The target was the bacterial divalent-cation tolerance protein CutA.

Target sequence: MLVVSCTVPSVEVAQAISRVVVMEGLCACVNQIPNVVSYYVYEGEFCEDEELLLLMKTSEQNYQALEARLKELHPYDVPEIIASPITEGSPEYLSWMKSTLK

Starting nanobody (numbered sequentially, not by an antibody scheme): EVQLVESGGGLVQAGGSLRLSCAASGSIAGAEVVGWYRQAPGKQRVVVASIGSDGSTYYSNSVKGRFTISRDNAKNTVYLQMNSLKPEDTAVYYCWLLFADTGSYWGQGTQVTVSS

Structure prediction before any mutation:
Amino acid sequence: MLVVSCTVPSVEVAQAISRVVVMEGLCACVNQIPNVVSYYVYEGEFCEDEELLLLMKTSEQNYQALEARLKELHPYDVPEIIASPITEGSPEYLSWMKSTLK
Amino acid sequence: EVQLVESGGGLVQAGGSLRLSCAASGSIAGAEVVGWYRQAPGKQRVVVASIGSDGSTYYSNSVKGRFTISRDNAKNTVYLQMNSLKPEDTAVYYCWLLFADTGSYWGQGTQVTVSS
């Protein structure tokens, strides 16, 4: 099982992506974390952006389909999409995730 | 397939106003998100404003209180009213639509230049 992190530029994009990926069975659950500030350098310029962070709970089996779907829905050419393994979890919650995912 | 054509860009002095329009070749009523993005020279394309399907709006901090996004579903048109323009608003402005079933669509962009 994976937690996939993806930043999005606005709440409307966050809501649209979350609805699509849950309804299509690509994610069991999506958490939206508002008021995220991203710091980075782009072409020599220091940048500070307000964004939202999506935490998407999915399977290794669905990752490639999820990544592809996010790229279709996301407004940016190179969206932040990174995955971390779920090493420990409550058995009942992990069982529920497996039952919900395609 | 939806095609988007932006208009209303141009050269304006600081403190001036412009209204951008984005005409869609098809219905926008089913769009999950309708938005305006901009790209300044040498920078990434970034969000300016958006409207969700429930009518909720988002504005970047740099434009809050100065810009207003609106949509006219009957005319399949999206608008951006830009007031109190600053030189930092100089960019190519892009219309963007997101549909859950077909993905997203971009316009070709319209140039806005704000002189000091």

All structures and binding effects described here were computed and, however reasonable they seem, have not been measured.

## Mutant 1: Gly52Trp and Ser104Gly

The starting nanobody served as the current lead. Its Gly52, in CDR2, grazed the target's Glu12, and its Ser104, in CDR3, grazed the target's Glu72. Together, Gly52Trp and Ser104Gly were predicted to diminish binding sharply, and neither was kept. The mutant could not be placed reliably on the target. Tryptophan may have crowded the surface, or glycine may have loosened CDR3.

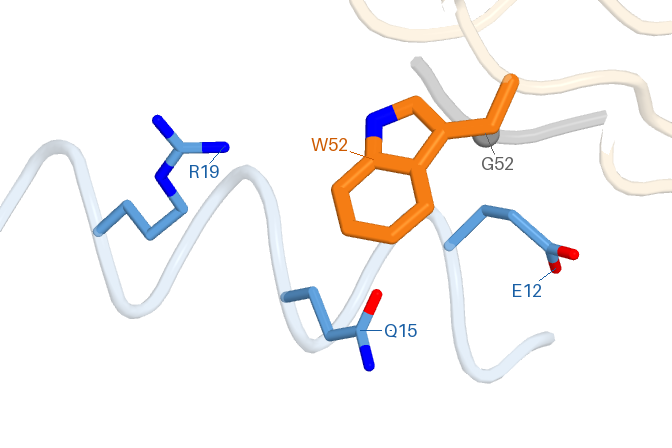
Gly52Trp near the target's Glu12, Gln15 and Arg19, with the old residue in gray, the new in orange and target residues in blue. Only one of the repeated predictions is pictured each time, with dashes for its possible hydrogen bonds; the text counts only contacts that most of the models share.

## Mutant 2: Tyr58Arg

Tyr58 in CDR2 rested against the target's Ser10 and shared a backbone hydrogen bond with its Glu12. Tyr58Arg was predicted to diminish binding and was dropped. Arginine lay against the target's Val11 and Glu12 without forming a salt bridge, and the nanobody's Ser50 lost its hydrogen bond to the target's Ser10. Opposite charge apparently did not make up for the lost hydrogen bonds.

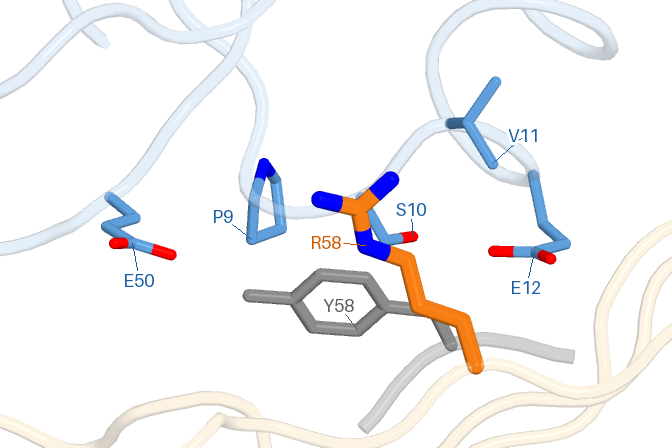
Tyr58Arg beside target residues Pro9 through Glu12 and Glu50.

## Mutant 3: Leu98Tyr

Leu98 in CDR3 made a hydrophobic contact with Leu73 on a target helix. Replacing it with tyrosine was predicted to diminish binding greatly, so leucine stayed. No dependable binding mode emerged, perhaps because a rigid ring with a polar tip fitted poorly against this aliphatic patch.

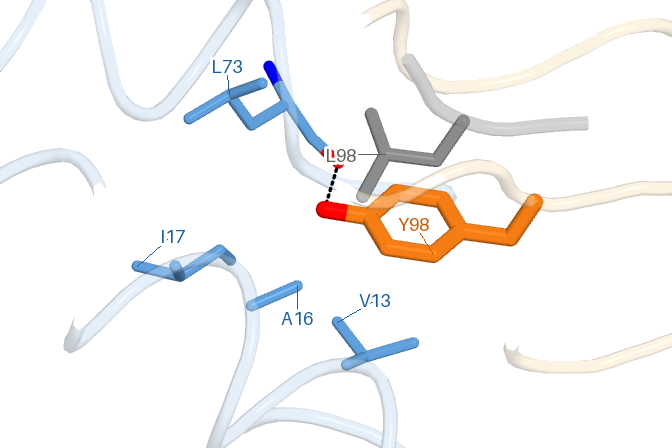
Leu98Tyr with the target's Val13, Ala16, Ile17 and Leu73.

## Mutant 4: Thr57Asp

Thr57 in CDR2 was linked to the target's Glu12 by a backbone hydrogen bond. Thr57Asp was predicted to leave binding essentially unchanged and was not adopted. Aspartate only brushed that glutamate. Tolerance of both the lost bond and an added negative charge suggested that this position contributed little.

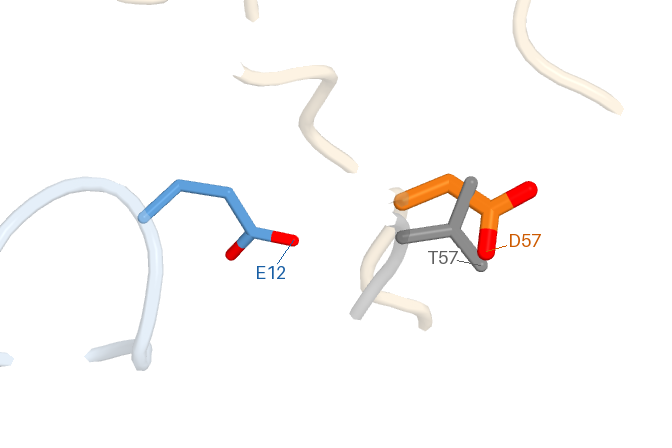
Thr57Asp near the target's Glu12.

## Mutant 5: Leu98Glu

Leu98Glu put an acid in place of the CDR3 leucine that touched the target's Leu73. The mutation was predicted to diminish binding severely and was discarded. The complex had no well-defined arrangement. Burying a carboxylate against a nonpolar surface was probably costly, and this result, like that for tyrosine, pointed to a preference for an aliphatic side chain.

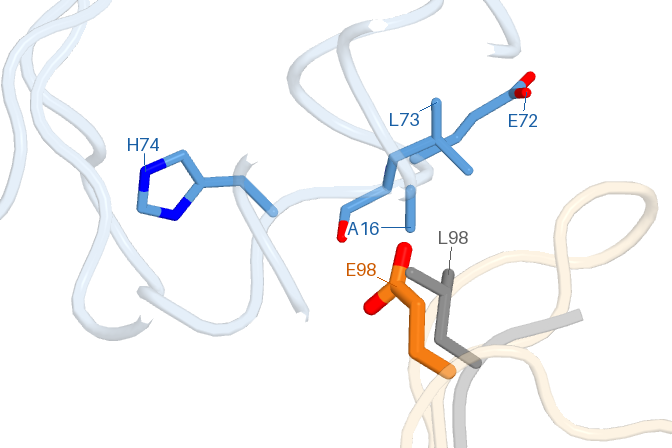
Leu98Glu with the target's Ala16, Glu72, Leu73 and His74.

## Mutant 6: Ser104Asp

Ser104 in CDR3, which had only marginal contact with the target's Glu72, became aspartate. Binding was predicted to diminish substantially, and serine was retained. The mutant's position on the target was uncertain. Repulsion between the two acids was a plausible cause, although a change in the shape of CDR3 could not be excluded.

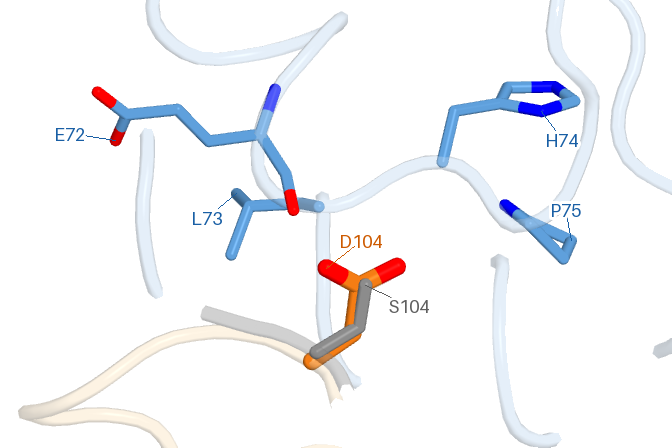
Ser104Asp, overlaid on the earlier design's pose, with target residues Glu72 through Pro75.

## Mutant 7: Val33Ala

Val33 in CDR1 sat against the target's helical residues Glu12 and Val13. Shortening it to alanine was predicted to diminish binding, and the current lead stood. Alanine scarcely reached Glu12 and lost Val13, while the nanobody's Tyr58 lost its backbone hydrogen bond to that same glutamate. Valine's two methyl groups probably filled space against the helix and steadied nearby contacts.

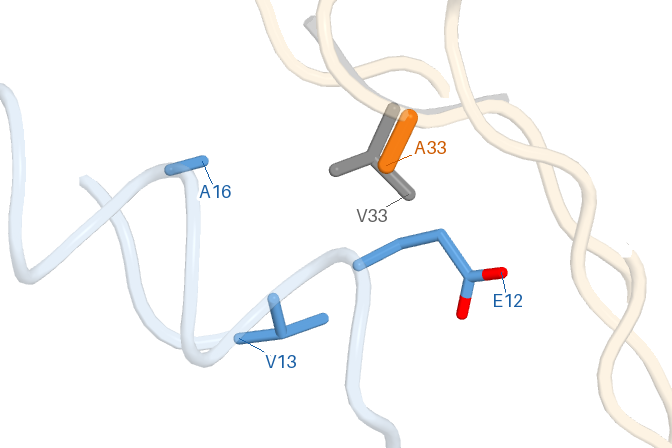
Val33Ala facing the target's Glu12, Val13 and Ala16.

## Mutant 8: Ser50Tyr and Ser104Leu

Ser50 in CDR2 hydrogen-bonded to the target's Ser10 and Glu12, while Ser104 lightly touched the target's Glu72. The combination of Ser50Tyr and Ser104Leu was predicted to diminish binding markedly and was set aside. No reliable complex was obtained. Tyrosine may have been too large for serine's polar site, but leucine could equally have been responsible.

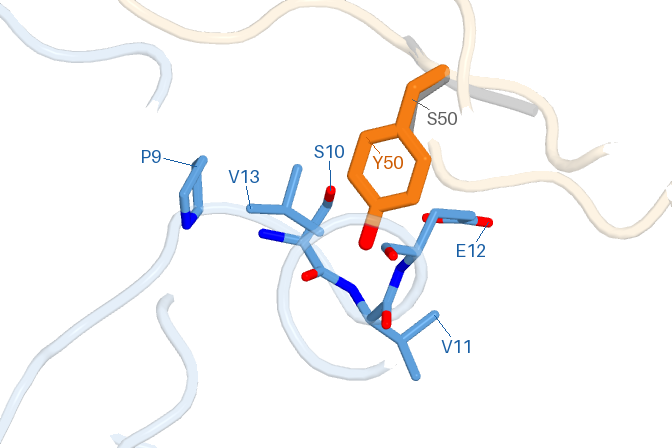
Ser50Tyr, overlaid on the earlier design's pose, with target residues Pro9 through Val13.

## Mutant 9: Val33Leu and Tyr58Ser

Val33Leu enlarged the CDR1 residue touching the target's Glu12 and Val13, and Tyr58Ser removed the CDR2 ring lying against the target's Ser10. This pair was predicted to diminish binding and was not carried forward. The mutant's placement remained unresolved, so no new contacts could be assigned, and this comparison alone could not separate the two mutations.

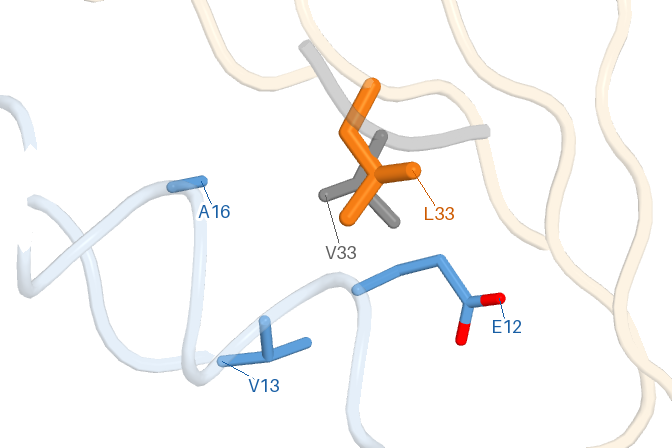
Val33Leu facing the target's Glu12, Val13 and Ala16.

## Mutant 10: Gly52Leu and Phe99Ala

Gly52Leu in CDR2 was paired with Phe99Ala in CDR3. The original residues had only skimmed the target's Glu12 and Leu73, respectively. The mutant was predicted to diminish binding considerably and was rejected. It lacked a convincing binding mode, which could have reflected added bulk at position 52 or lost support for CDR3.

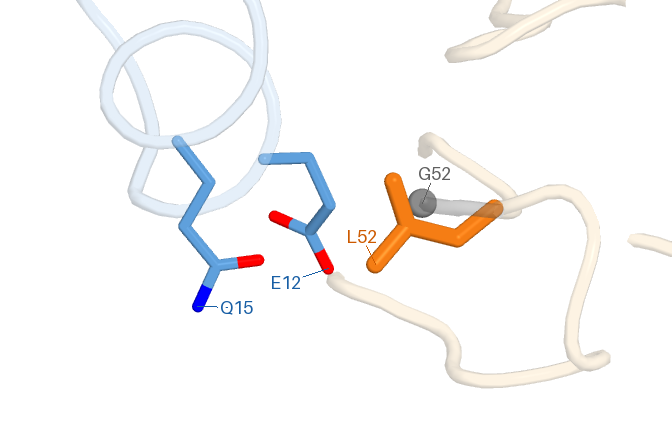
Gly52Leu near the target's Glu12 and Gln15.

## Mutant 11: Gly52Leu

Gly52Leu was next made alone, again replacing the glycine at the edge of the target's Glu12. By itself it was predicted to diminish binding steeply, so glycine remained. Once more the nanobody could not be positioned with confidence. Leucine was thus sufficient for the loss, leaving the effect of Phe99Ala unknown. Glycine may have allowed a close approach to the helix or a backbone shape that CDR2 needed.

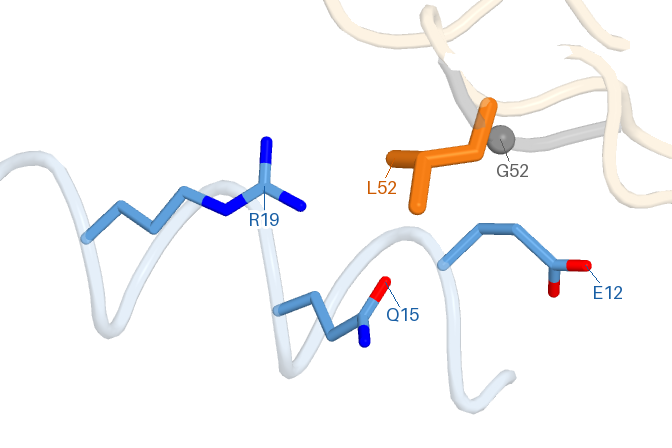
Gly52Leu near the target's Glu12, Gln15 and Arg19.

## Mutant 12: Gly52Arg and Tyr58Gln

Gly52Arg and Tyr58Gln altered two CDR2 residues that met the target's Glu12, the tyrosine also contacting the target's Ser10. They were jointly predicted to diminish binding by a wide margin, and neither was retained. No trustworthy arrangement was found. Despite its complementary charge, arginine may have been too bulky at position 52, though glutamine's share was not isolated.

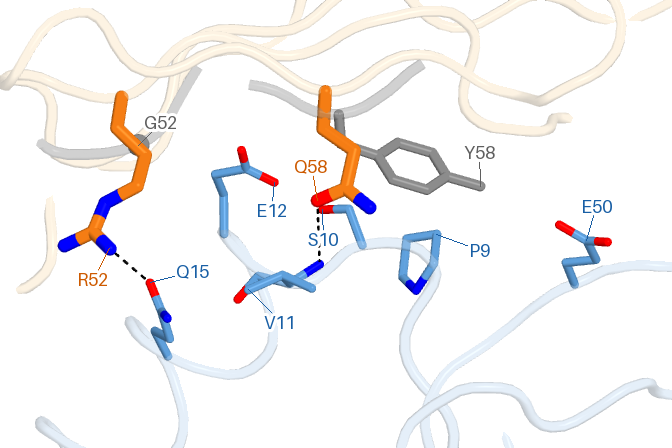
Tyr58Gln and Gly52Arg with target residues Pro9 through Glu12, Gln15 and Glu50.

## Mutant 13: Ala29Ser

Ala29 in CDR1 had no persistent contact with the target. With Ala29Ser, predicted binding stayed about the same, as did the current lead. Serine likewise made no lasting contact, consistent with a position outside the interface. The nanobody's framework residue Val47 gained a backbone hydrogen bond to the target's Tyr76, without evident benefit.

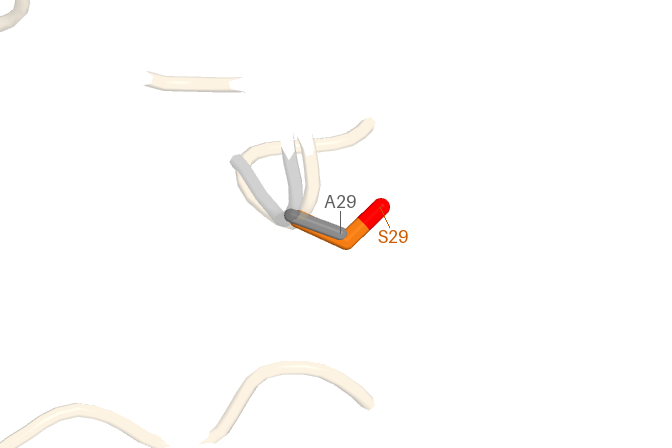
Ala29Ser, with no target residue close enough to be drawn.

## Mutant 14: Gly52Tyr and Leu98Ile

Gly52Tyr added a ring where glycine had grazed the target's Glu12, and Leu98Ile moved the branch point of the side chain touching the target's Leu73. The two were predicted to diminish binding strongly and were abandoned. The binding mode was indeterminate. The result matched every other enlargement of Gly52 and therefore said little about isoleucine at position 98.

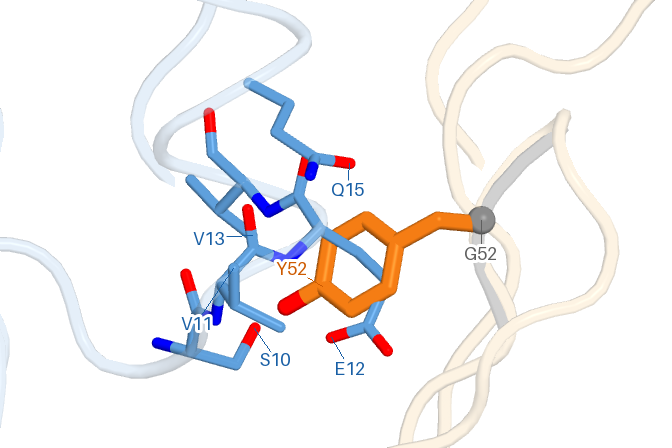
Gly52Tyr, overlaid on the earlier design's pose, with target residues Ser10 through Val13 and Gln15.

## Mutant 15: Ser50Lys

Ser50Lys replaced the CDR2 hydroxyl that hydrogen-bonded to the target's Ser10 and Glu12 with a long, basic side chain. It was predicted to diminish binding drastically and was not kept. No credible placement resulted. Lysine could in principle pair with glutamate, but it was probably too long for a site suited to short polar groups.

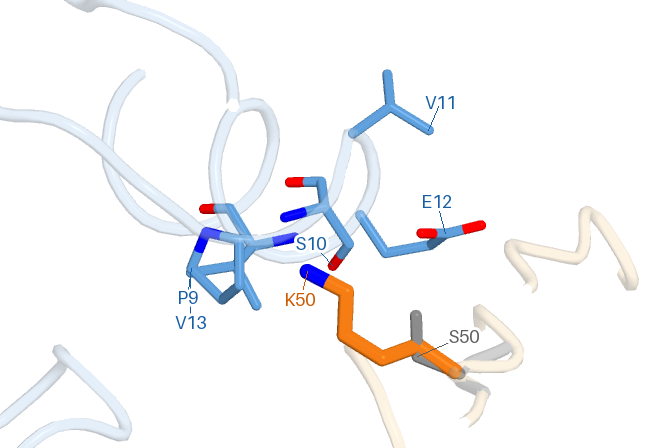
Ser50Lys, overlaid on the earlier design's pose, with target residues Pro9 through Val13.

## Mutant 16: Tyr58Ser

Tyr58Ser was made alone, replacing the residue that touched the target's Ser10 and shared a backbone hydrogen bond with its Glu12. The mutation was predicted to boost binding greatly, and this mutant became the current lead.

Ser58 hydrogen-bonded to the target's Glu12. In the framework, Val47 gained a backbone hydrogen bond to the target's Tyr76, and Asn61 settled against the target's Glu50. A small polar residue probably let the nanobody seat more closely than tyrosine or arginine had. In hindsight, Val33Leu appeared to be the liability in mutant 9.

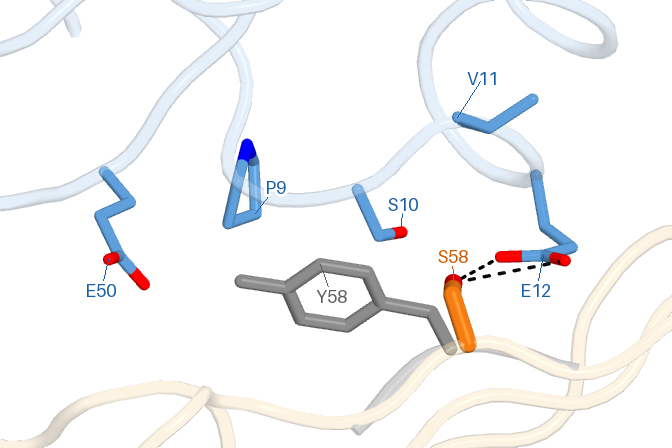
Tyr58Ser beside target residues Pro9 through Glu12 and Glu50.

## Mutant 17: Ser50Asn and Thr57Arg

In the current lead, Ser50 hydrogen-bonded to the target's Ser10 and Glu12 and also pressed against the latter, which Thr57 only brushed. Together, Ser50Asn and Thr57Arg were predicted to boost binding, and both joined Tyr58Ser in the current lead.

Asn50 lay against both target residues but hydrogen-bonded only to Ser10, while Arg57 remained peripheral. The nanobody's Ser56 gained a hydrogen bond to the target's Glu12. In the framework, Arg45 formed a salt bridge with the target's Asp77 and Lys43 contacted the target's Glu45, although Asn61 no longer pressed against the target's Glu50. Asparagine may have filled the site better, or arginine may have complemented the acidic surface, but neither was tested alone.

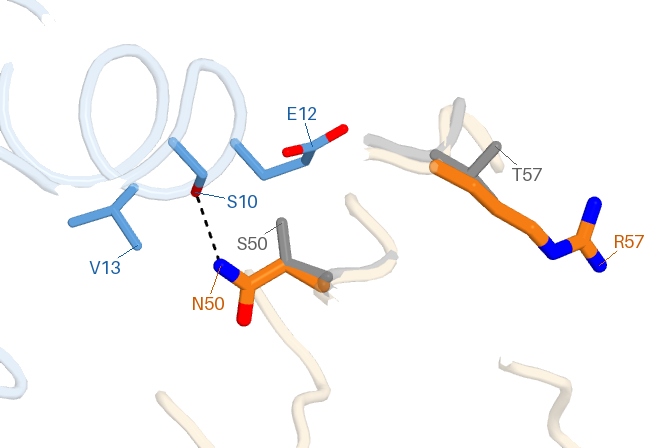
Ser50Asn and Thr57Arg with the target's Ser10, Glu12 and Val13.

## Mutant 18: Ser58Tyr and Gly103His

Ser58Tyr restored tyrosine where serine hydrogen-bonded to the target's Glu12, and Gly103His replaced a CDR3 glycine that skimmed the target's Glu72. Binding was predicted to diminish sharply, so both were dropped.

Tyr58 returned to the target's Ser10 without bonding to Glu12, and His103 found no stable partner. The nanobody's Asn50 traded its packing against the target's Glu12 for a hydrogen bond, and Lys43 lost its packing against the target's Glu45. Reversing the favorable Tyr58Ser mutation probably contributed, though histidine may also have mattered.

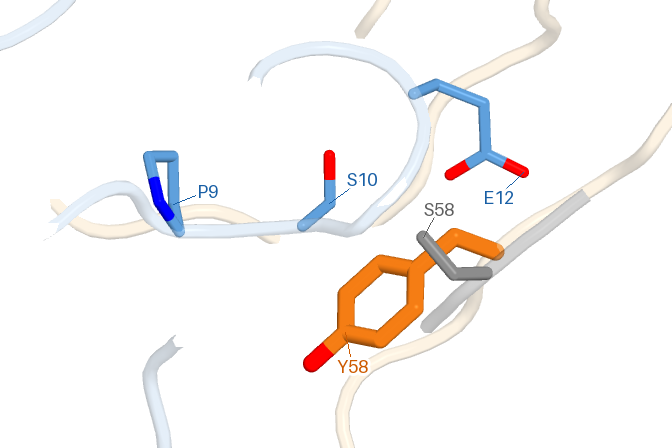
Ser58Tyr beside the target's Pro9, Ser10 and Glu12.

## Mutant 19: Trp96Ile

Trp96 in CDR3 spanned the target's Val13 and Pro75, on a helix and a loop, respectively. Trp96Ile was predicted to diminish binding heavily, and tryptophan was retained.

Isoleucine reached only Pro75. The nanobody lost the hydrogen bonds from Val47 to the target's Tyr76 and from Ser56 to the target's Glu12. It gained a contact between Tyr37 and the target's Pro9, and a main-chain hydrogen bond between Ser104 and the target's Glu72, but these did not compensate. The broad indole was probably needed to bridge the two nonpolar residues.

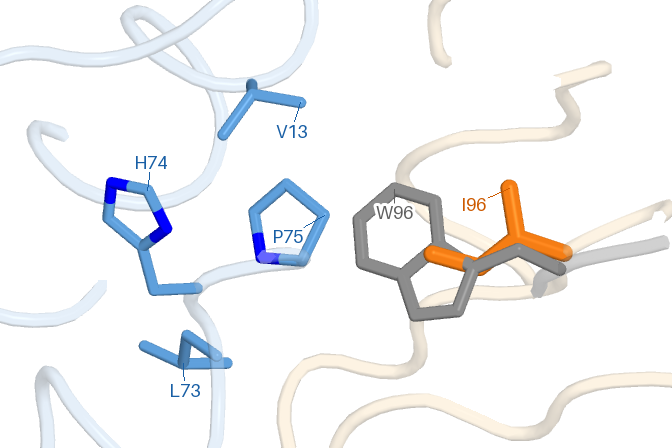
Trp96Ile with the target's Val13, Leu73, His74 and Pro75.

## Final design and target preferences

The best design was mutant 17, carrying Ser50Asn, Thr57Arg and Tyr58Ser. Its interface was modelled with confidence, and the three mutations together were predicted to boost binding greatly over the starting nanobody.

Final sequence: EVQLVESGGGLVQAGGSLRLSCAASGSIAGAEVVGWYRQAPGKQRVVVANIGSDGSRSYSNSVKGRFTISRDNAKNTVYLQMNSLKPEDTAVYYCWLLFADTGSYWGQGTQVTVSS

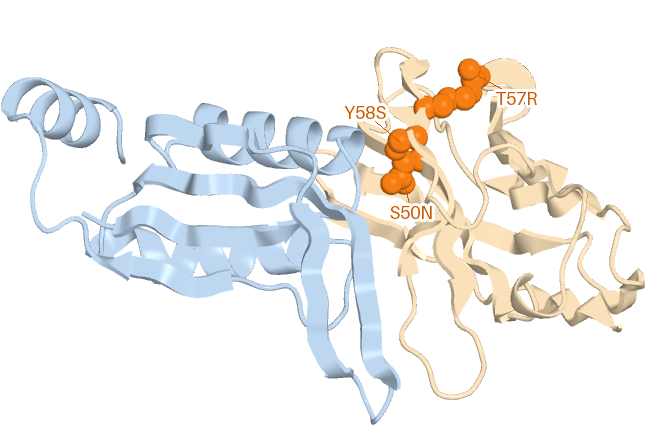
The final complex, with the target in pale blue, the nanobody in pale orange and side chains that differ from the start as orange spheres.

The predictions favored short polar side chains around the target's Ser10 and Glu12, supplied by the nanobody's Asn50, Ser56 and Ser58. They also favored well-fitted nonpolar residues, with Val33 against the target's Glu12 and Val13, Trp96 across its Val13 and Pro75, and Leu98 against its Leu73.

Other modelled contacts were never tested by mutation. These included salt bridges from Glu32 to the target's Arg19 and from Arg45 to its Asp77, and framework packing by Tyr37, Val47 and Trp106 around the target's Pro9, Pro75 and Tyr76.

In the nanobody, positions 29 and 57 appeared tolerant. The predictions argued against large residues at 50, 52 and 58, resizing Val33, shrinking Trp96, tyrosine or glutamate at 98, and an acid at 104. Near the target's Glu12, they favored a close fit and compact hydrogen-bonding groups over simply adding a long, positively charged side chain.